Side-chain replacements in a nanobody designed against a Burkholderia DUF3717 protein

Target, a DUF3717 domain-containing protein from Burkholderia: MESRIWTIGDIEQAINIWRARHASTEDGVLCKQARILAVPYTHMFLAGHESIDAAALSAEELDALKNALEPPSENRSE

Starting nanobody (VHH): EVKLVESGGGLVQPGGSLRLSCAASGSSSLLFAMGWYRQTPGKQRDLVADILPLGSAYYGDSVKGRFTISRDNTKNTVYLQMNSLKPEDTAVYYCYGVDLLNEDYWGQGTQVTVSS

Backbone model:
């Protein structure tokens, strides 16, 4: 089983990518994906953890991360 | 209950500077995002800037290079340094914050007027 390590900087970059995607005209201040990633980001920040194993992330969190940083060619139908 | 309290608005001449502050009082946890929106009469609120706990800032195009946002996580407070102010920066500036429960918080707004 392959384990992927993500840094808090990776998560922050993903959040910034989602912020840029929804910079105008959307309802609310932040989109759903940015809010989903906010949870592991803030917990790591408060705990002083610089990295996290992908296995510790929820499927939703991991999907938001990968979509922003490594958009797969076959992720889901659009 | 979280309450956002703005300060630092006022009247300033073109080319001048102001510094806005906003403290989250009654906060039981760190707000994830904090920032500023502004609104002129008859228009929607526009993003001025926001900032994440590690200091990553995002700026609206019209203020980039002139405004600087920062935060003090120990005080749950956000600051906006506004330099090279122009008449078009005249607006009500609203502090905002987002917590981890998907709740948005807005301040009551502070007037910034840039006029000679």
């Amino acid at each position: 089983m392959e384990s992927r390590i993500w840094t808090i900087g990776d998560i922050e970059q993903a959040i910034n990518i989602w912020r840029a995607r929804h910079a105008s005209t959307e309802d609310g201040v932040l989109c759903k994906q940015a809010r989903i990633l906010a949870v592991p980001y803030t917990h790591m920040f408060l705990a002083g953890h610089e990295s996290i194993d992908a296995a510790a992330l929820s499927a939703e969190e991991l999907d938001a991360l990968k979509n922003a940083l490594e958009p797969p060619s076959e992720n889901r139908s659009e | 209950e979280v309450k956002l309290v703005e300060s630092g608005g006022g009247l300033v001449q073109p080319g001048g500077s102001l510094r806005l502050s906003c403290a989250a009082s009654g906060s039981s946890s760190l707000l994830f995002a904090m920032g500023w929106y502004r609104q002129t009469p008859g228009k929607q609120r526009d993003l001025v800037a926001d900032i994440l706990p590690l200091g990553s800032a995002y700026y609206g195009d019209s203020v980039k290079g002139r405004f600087t946002i920062s935060r003090d996580n120990t005080k749950n407070t956000v600051y906006l340094q506004m330099n090279s102010l122009k008449p078009e920066d005249t607006a009500v500036y609203y502090c905002y914050g987002v917590d981890l429960l998907n709740e948005d918080y807005w301040g009551q707004g502070t007037q910034v007027t840039v006029s000679s």

The site is mostly helical. It includes a largely hydrophobic surface formed by target Ile15, Ala38, Tyr41, Thr42, Phe45 and Leu46, the charged Glu12, Arg19 and Arg35, and a loop carrying Val29 and Leu30. The starting nanobody meets it with all three CDRs and part of the framework, and its Asp50 and Asp104 form salt bridges with target Arg19 and Arg35, respectively.

All structures and binding outcomes here come from computation, and none is measured. Numbering is sequential along each chain rather than by an antibody scheme, and residues belong to the binder unless marked as the target's.

1. The F32W/A33L/P53L variant's predicted affinity for the target increases over the start. In CDR2, Leu53 keeps proline's contacts with target Tyr41 and Phe45, reaches target Thr42 and adds a backbone hydrogen bond to target Tyr41. In CDR1, Trp32 trades target Ile15 and Tyr41 for Arg35, while Leu33 meets target Leu30 more fully than alanine did. Fuller hydrophobic coverage may explain the gain, though no replacement is isolated. All three are carried forward.

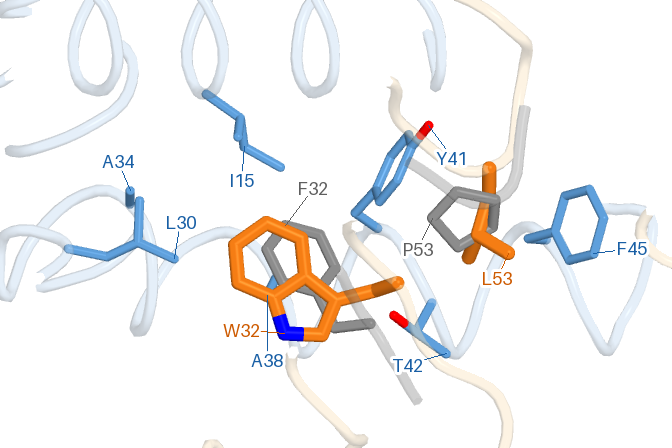
F32W and P53L near target Leu30, Ala38, Tyr41, Thr42 and Phe45, with old side chains gray, new ones orange and target residues blue. In every panel, a dashed line is a polar contact in that particular model; the text counts only contacts that most of the models share.

2. For L30T with L53N, predicted binding is lower than for the best design so far. Thr30 in CDR1 touches target Thr42 but gives up leucine's contacts with target Phe45 and Leu46. Asn53 retains the backbone hydrogen bond but loses target Thr42. Polar side chains probably cover this hydrophobic surface less well, and both leucines stay.

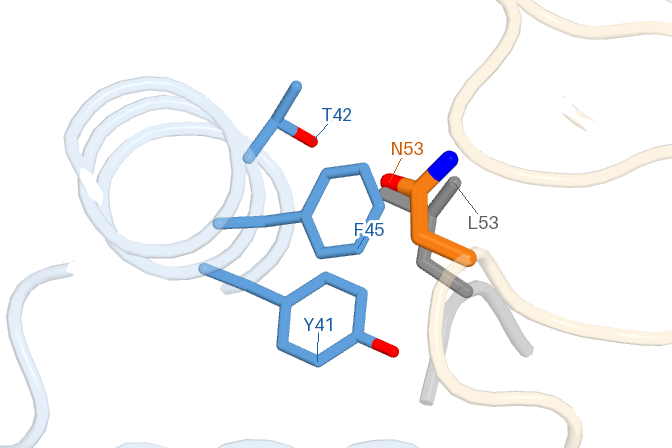
L53N beside target Tyr41, Thr42 and Phe45.

3. Together, L52W, Y96E and V98T greatly weaken predicted affinity and are discarded. The complex cannot be modelled reliably, so the new contacts are unknown. Leu52 lay against target Glu12, Ile15 and Tyr41, where tryptophan may not fit. The two CDR3 replacements introduce charge and polarity near target Leu30, which could also be costly.

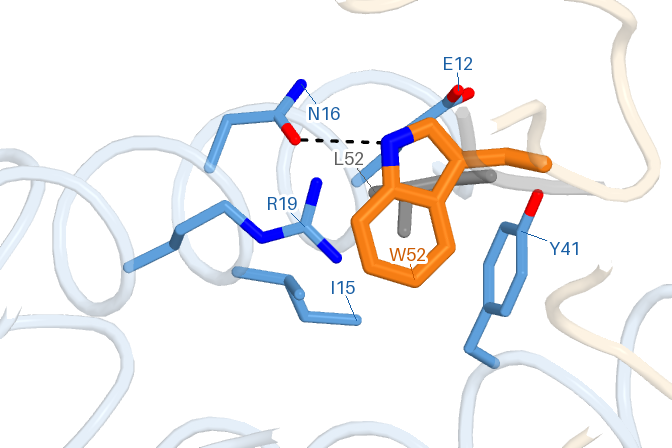
L52W with target Glu12, Ile15, Arg19 and Tyr41.

4. Binding after V98A and L100A is predicted to improve. Ala98 only grazes target Leu30, which valine contacted, and Ala100 still meets target Thr42. Elsewhere, Leu30 gains target Thr42, Leu33 shifts from target Leu30 to Arg19, and framework Tyr37 regains target Val29. A less bulky CDR3 may let the surrounding residues settle closer. This candidate becomes the best design so far.

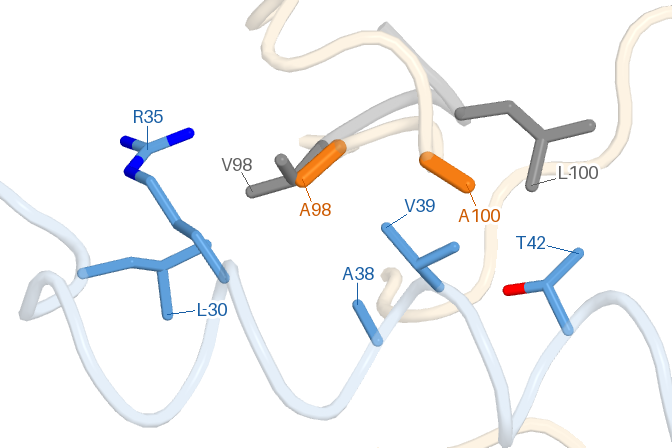
V98A and L100A with target Leu30, Arg35, Ala38 and Thr42.

5. With D50Y and L52Q in CDR2, the modelled target is engaged less well than by the best design so far. Tyr50 rests against target Arg19 but cannot reproduce aspartate's salt bridge. Gln52 hydrogen-bonds to that arginine, keeps target Tyr41 and exchanges target Glu12 for Ile15. A neutral hydrogen bond may be a poor substitute for the charge pair. Neither replacement is kept.

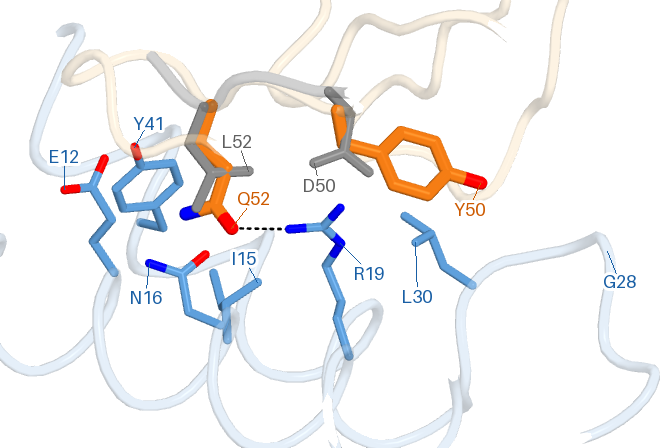
D50Y and L52Q with target Glu12, Ile15, Arg19 and Tyr41.

6. The predicted effect of G55K and D104G on binding is negative. Lys55 in CDR2, like the glycine before it, only brushes target Glu12, so its charge finds no firm partner. Gly104 in CDR3 has no lasting target contact. Loss of the salt bridge to target Arg35 is the likelier cause, and the pair is dropped.

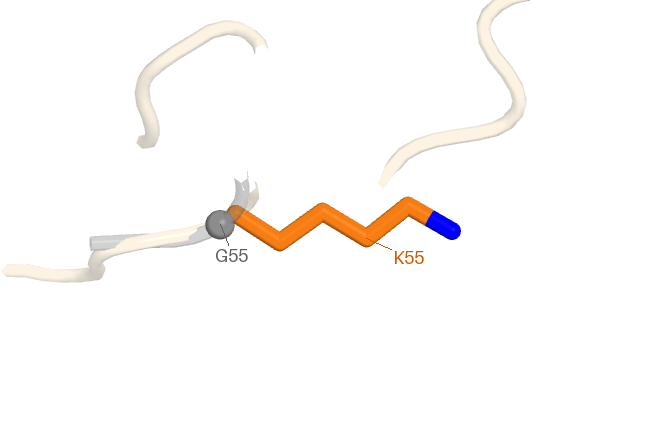
G55K, with no target residue close enough to be drawn.

7. The A100V/D104W variant's predicted affinity decreases. Val100 touches target Thr42 just as alanine did, while Trp104 exchanges the salt bridge to target Arg35 for contact with target Leu30. Trp32 also loses target Ile15 and Ala34. The added hydrophobic bulk does not appear to compensate, so Ala100 and Asp104 remain.

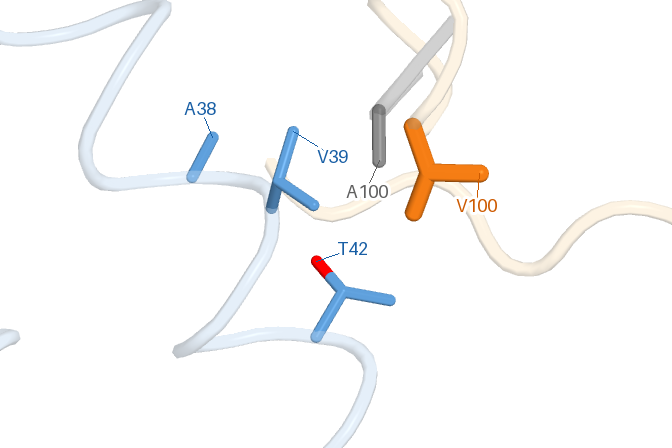
A100V beside target Ala38, Val39 and Thr42.

8. For W32N with L52H, predicted binding is far lower, and no dependable binding arrangement emerges. In the best design so far, Trp32 spans target Ile15, Leu30, Ala34, Ala38 and Tyr41, with Leu52 also against target Tyr41. Making both positions more polar probably disrupts the hydrophobic center of the interface. Both replacements are rejected.

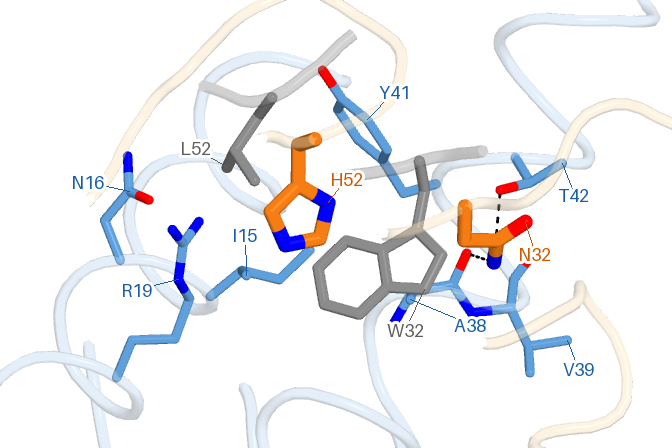
W32N and L52H with target Ile15, Arg19, Ala38 and Tyr41.

9. The pair D50F and Y58R weakens predicted affinity and is set aside. Phe50 lies against target Arg19 without a salt bridge, as Tyr50 did. Arg58 in CDR2 reaches target Asn16, whereas tyrosine only skimmed target Arg19 and Ala23. Removing a negative charge and adding a positive one near target Arg19 is plausibly unfavorable on both counts.

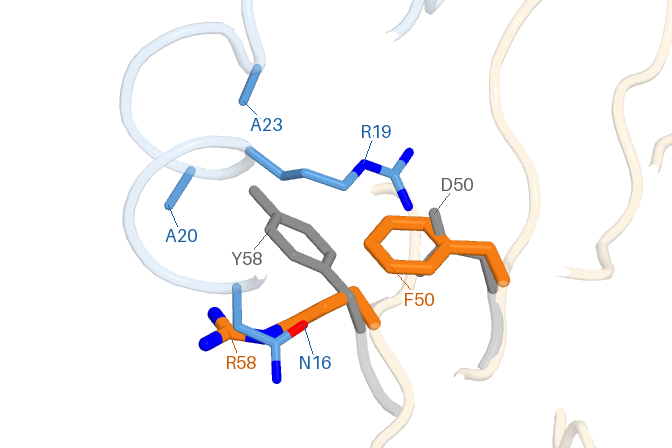
D50F and Y58R with target Asn16, Arg19 and Ala23.

10. Binding after W32D, L33Y and Y96M is predicted to fall sharply, and the binder's placement is too uncertain to assign contacts. Aspartate would bring a charge into the hydrophobic patch that Trp32 covers. Changing Leu33, against target Arg19, and Tyr96, against target Val29 and Leu30, may add to the loss. None is retained.

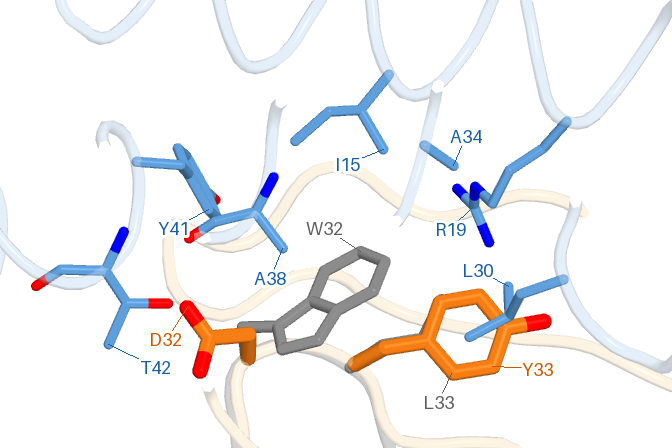
W32D and L33Y laid onto the earlier design's pose, near target Ile15, Arg19, Leu30, Ala38 and Tyr41.

11. With W32D and Y58F in place, modelled engagement is far poorer than for the best design so far, again without a credible complex. Y58F only removes a hydroxyl from a peripheral residue, so the loss of tryptophan's broad contact is the stronger suspect, although W32D is never tested alone. The candidate is discarded.

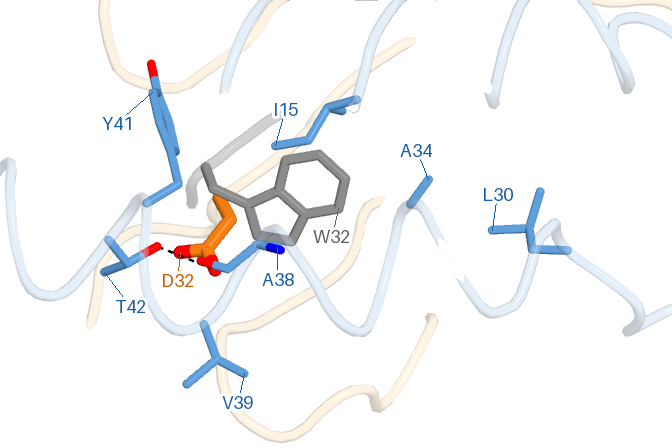
W32D with target Ile15, Leu30, Ala34, Ala38 and Tyr41.

12. The predicted effect of L30I, L54A and A57T is roughly neutral. Ile30 keeps target Thr42 and Leu46 but loses Phe45. Ala54 in CDR2 gives up target Ile8 and Glu12, yet holds Tyr41 and Phe45, including the backbone hydrogen bond to Tyr41. Position 57 stays clear of the target. The lost contacts seem dispensable, but the best design so far is unchanged.

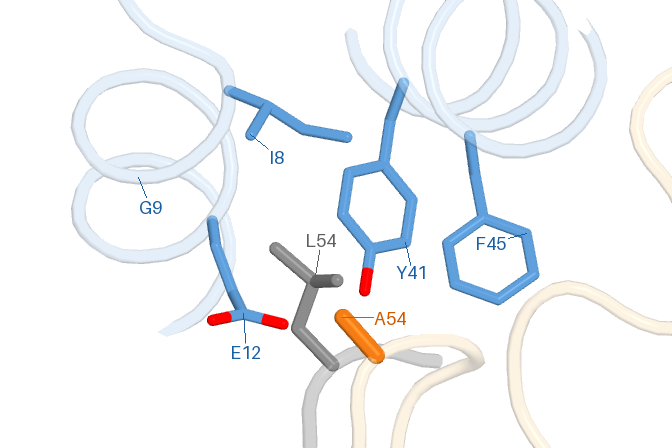
L54A with target Ile8, Glu12, Tyr41 and Phe45.

13. The S29P/Y58N variant's predicted affinity increases. Neither serine nor proline at CDR1 position 29 makes a stable target contact, and Asn58 only grazes target Arg19. Leu33 regains target Leu30, while Leu52 loses target Arg19 and Tyr96 loses target Leu30. These contacts do not explain the gain, though proline might stiffen the loop. Both replacements are carried forward.

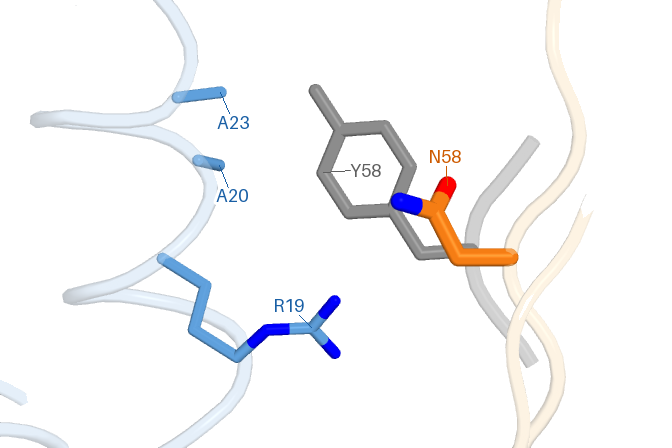
Y58N near target Arg19, Ala20 and Ala23.

14. For L53Q with A98M, predicted binding is much lower. Gln53, like Asn53, keeps the backbone hydrogen bond but loses target Thr42. Met98 extends to target Leu30 and Arg35, while the Asp104 salt bridge and the contact between framework Trp106 and target Val29 disappear. The longer side chain may crowd out these neighbors. Leu53 and Ala98 stay.

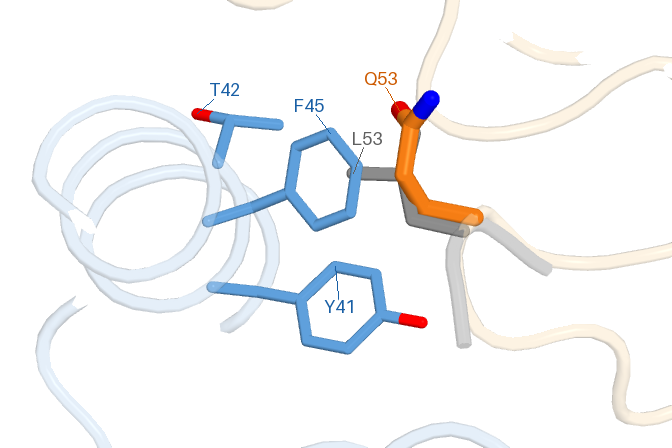
L53Q beside target Tyr41, Thr42 and Phe45.

15. Combined, L33M, Y96F and D104F strongly weaken predicted affinity and are dropped. Met33 keeps target Leu30 but loses Arg19, and Phe96 no longer reaches target Val29. Phe104 lies against target Gly28 and Leu30, leaving target Arg35 without its salt bridge. The hydrogen bond from Asn102 to that arginine and the Trp106 contact with target Val29 also vanish. Together these losses probably loosen the CDR3 side of the interface.

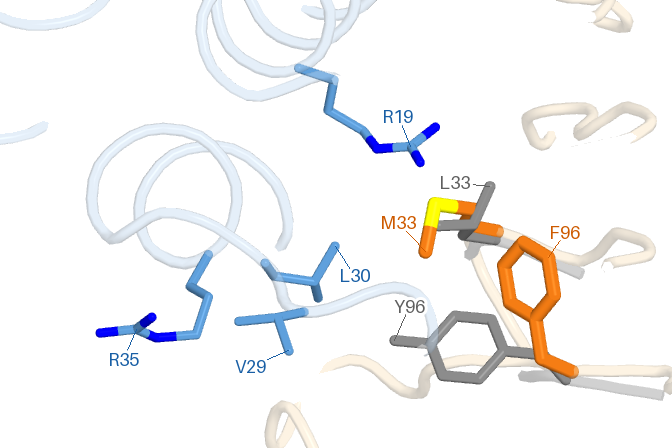
L33M and Y96F with target Arg19, Val29, Leu30 and Arg35.

16. Binding after W32F and A57T is predicted to be about unchanged. Phe32 preserves tryptophan's contacts with target Leu30, Ala38 and Tyr41, and Leu52 picks up target Ile15 as position 32 releases it. Thr57 again makes no sustained contact. Either aromatic ring appears adequate here, and the best design so far stands.

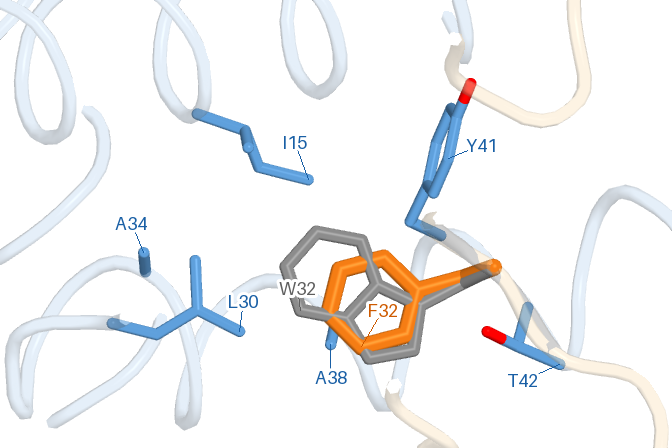
W32F with target Ile15, Leu30, Ala38 and Tyr41.

17. With L33D and D50Q in place, the target is predicted to be engaged less well. Asp33 takes over the salt bridge to target Arg19, and Gln50 hydrogen-bonds to the same residue. However, position 33 loses target Leu30, and Leu53 loses target Thr42. Moving the charge appears to cost hydrophobic contact, and neither replacement is kept.

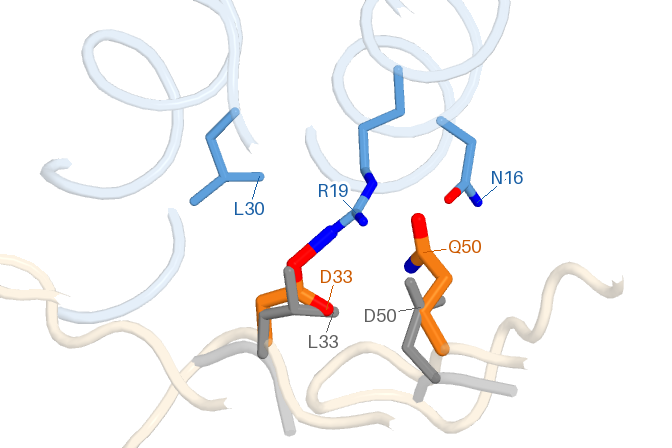
L33D and D50Q with target Asn16, Arg19 and Leu30.

The best design overall is candidate 13, which carries S29P, F32W, A33L, P53L, Y58N, V98A and L100A. Its interface is modelled with confidence, and its predicted binding is far better than the start's.

Final design: EVKLVESGGGLVQPGGSLRLSCAASGSSPLLWLMGWYRQTPGKQRDLVADILLLGSANYGDSVKGRFTISRDNTKNTVYLQMNSLKPEDTAVYYCYGADALNEDYWGQGTQVTVSS

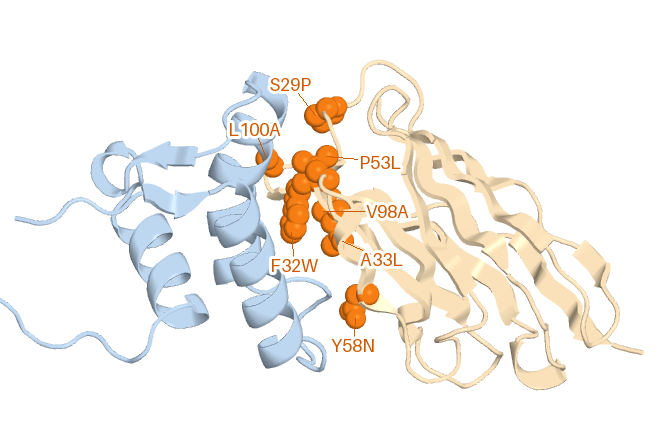
The whole final complex, with the target pale blue, the binder pale orange and side chains that differ from the start as orange spheres.

Because every candidate combines replacements, preferences at single positions are inferences. The predictions favor a hydrophobic center, with tryptophan or phenylalanine at 32 over target Leu30, Ala38 and Tyr41, and leucines at 33, 52 and 53. Leucine or isoleucine suits position 30, near target Leu46. Backbone hydrogen bonds from 53 and 54 hold target Tyr41, and 54 tolerates alanine.

Around that center, the predictions favor Asp50 against target Arg19 and Asp104, supported by Asn102, against target Arg35. Every candidate replacing either aspartate has weaker predicted binding. They also favor alanines at 98 and 100, and Tyr96 alongside framework Tyr37 and Trp106 against target Val29. Pro29 and Asn58 are favored as a pair, for reasons that remain unclear. The changes to avoid are polar or charged side chains at 32 and 53, bulkier or polar ones at 52, a long one at 98, and trading either salt bridge for aromatic contact.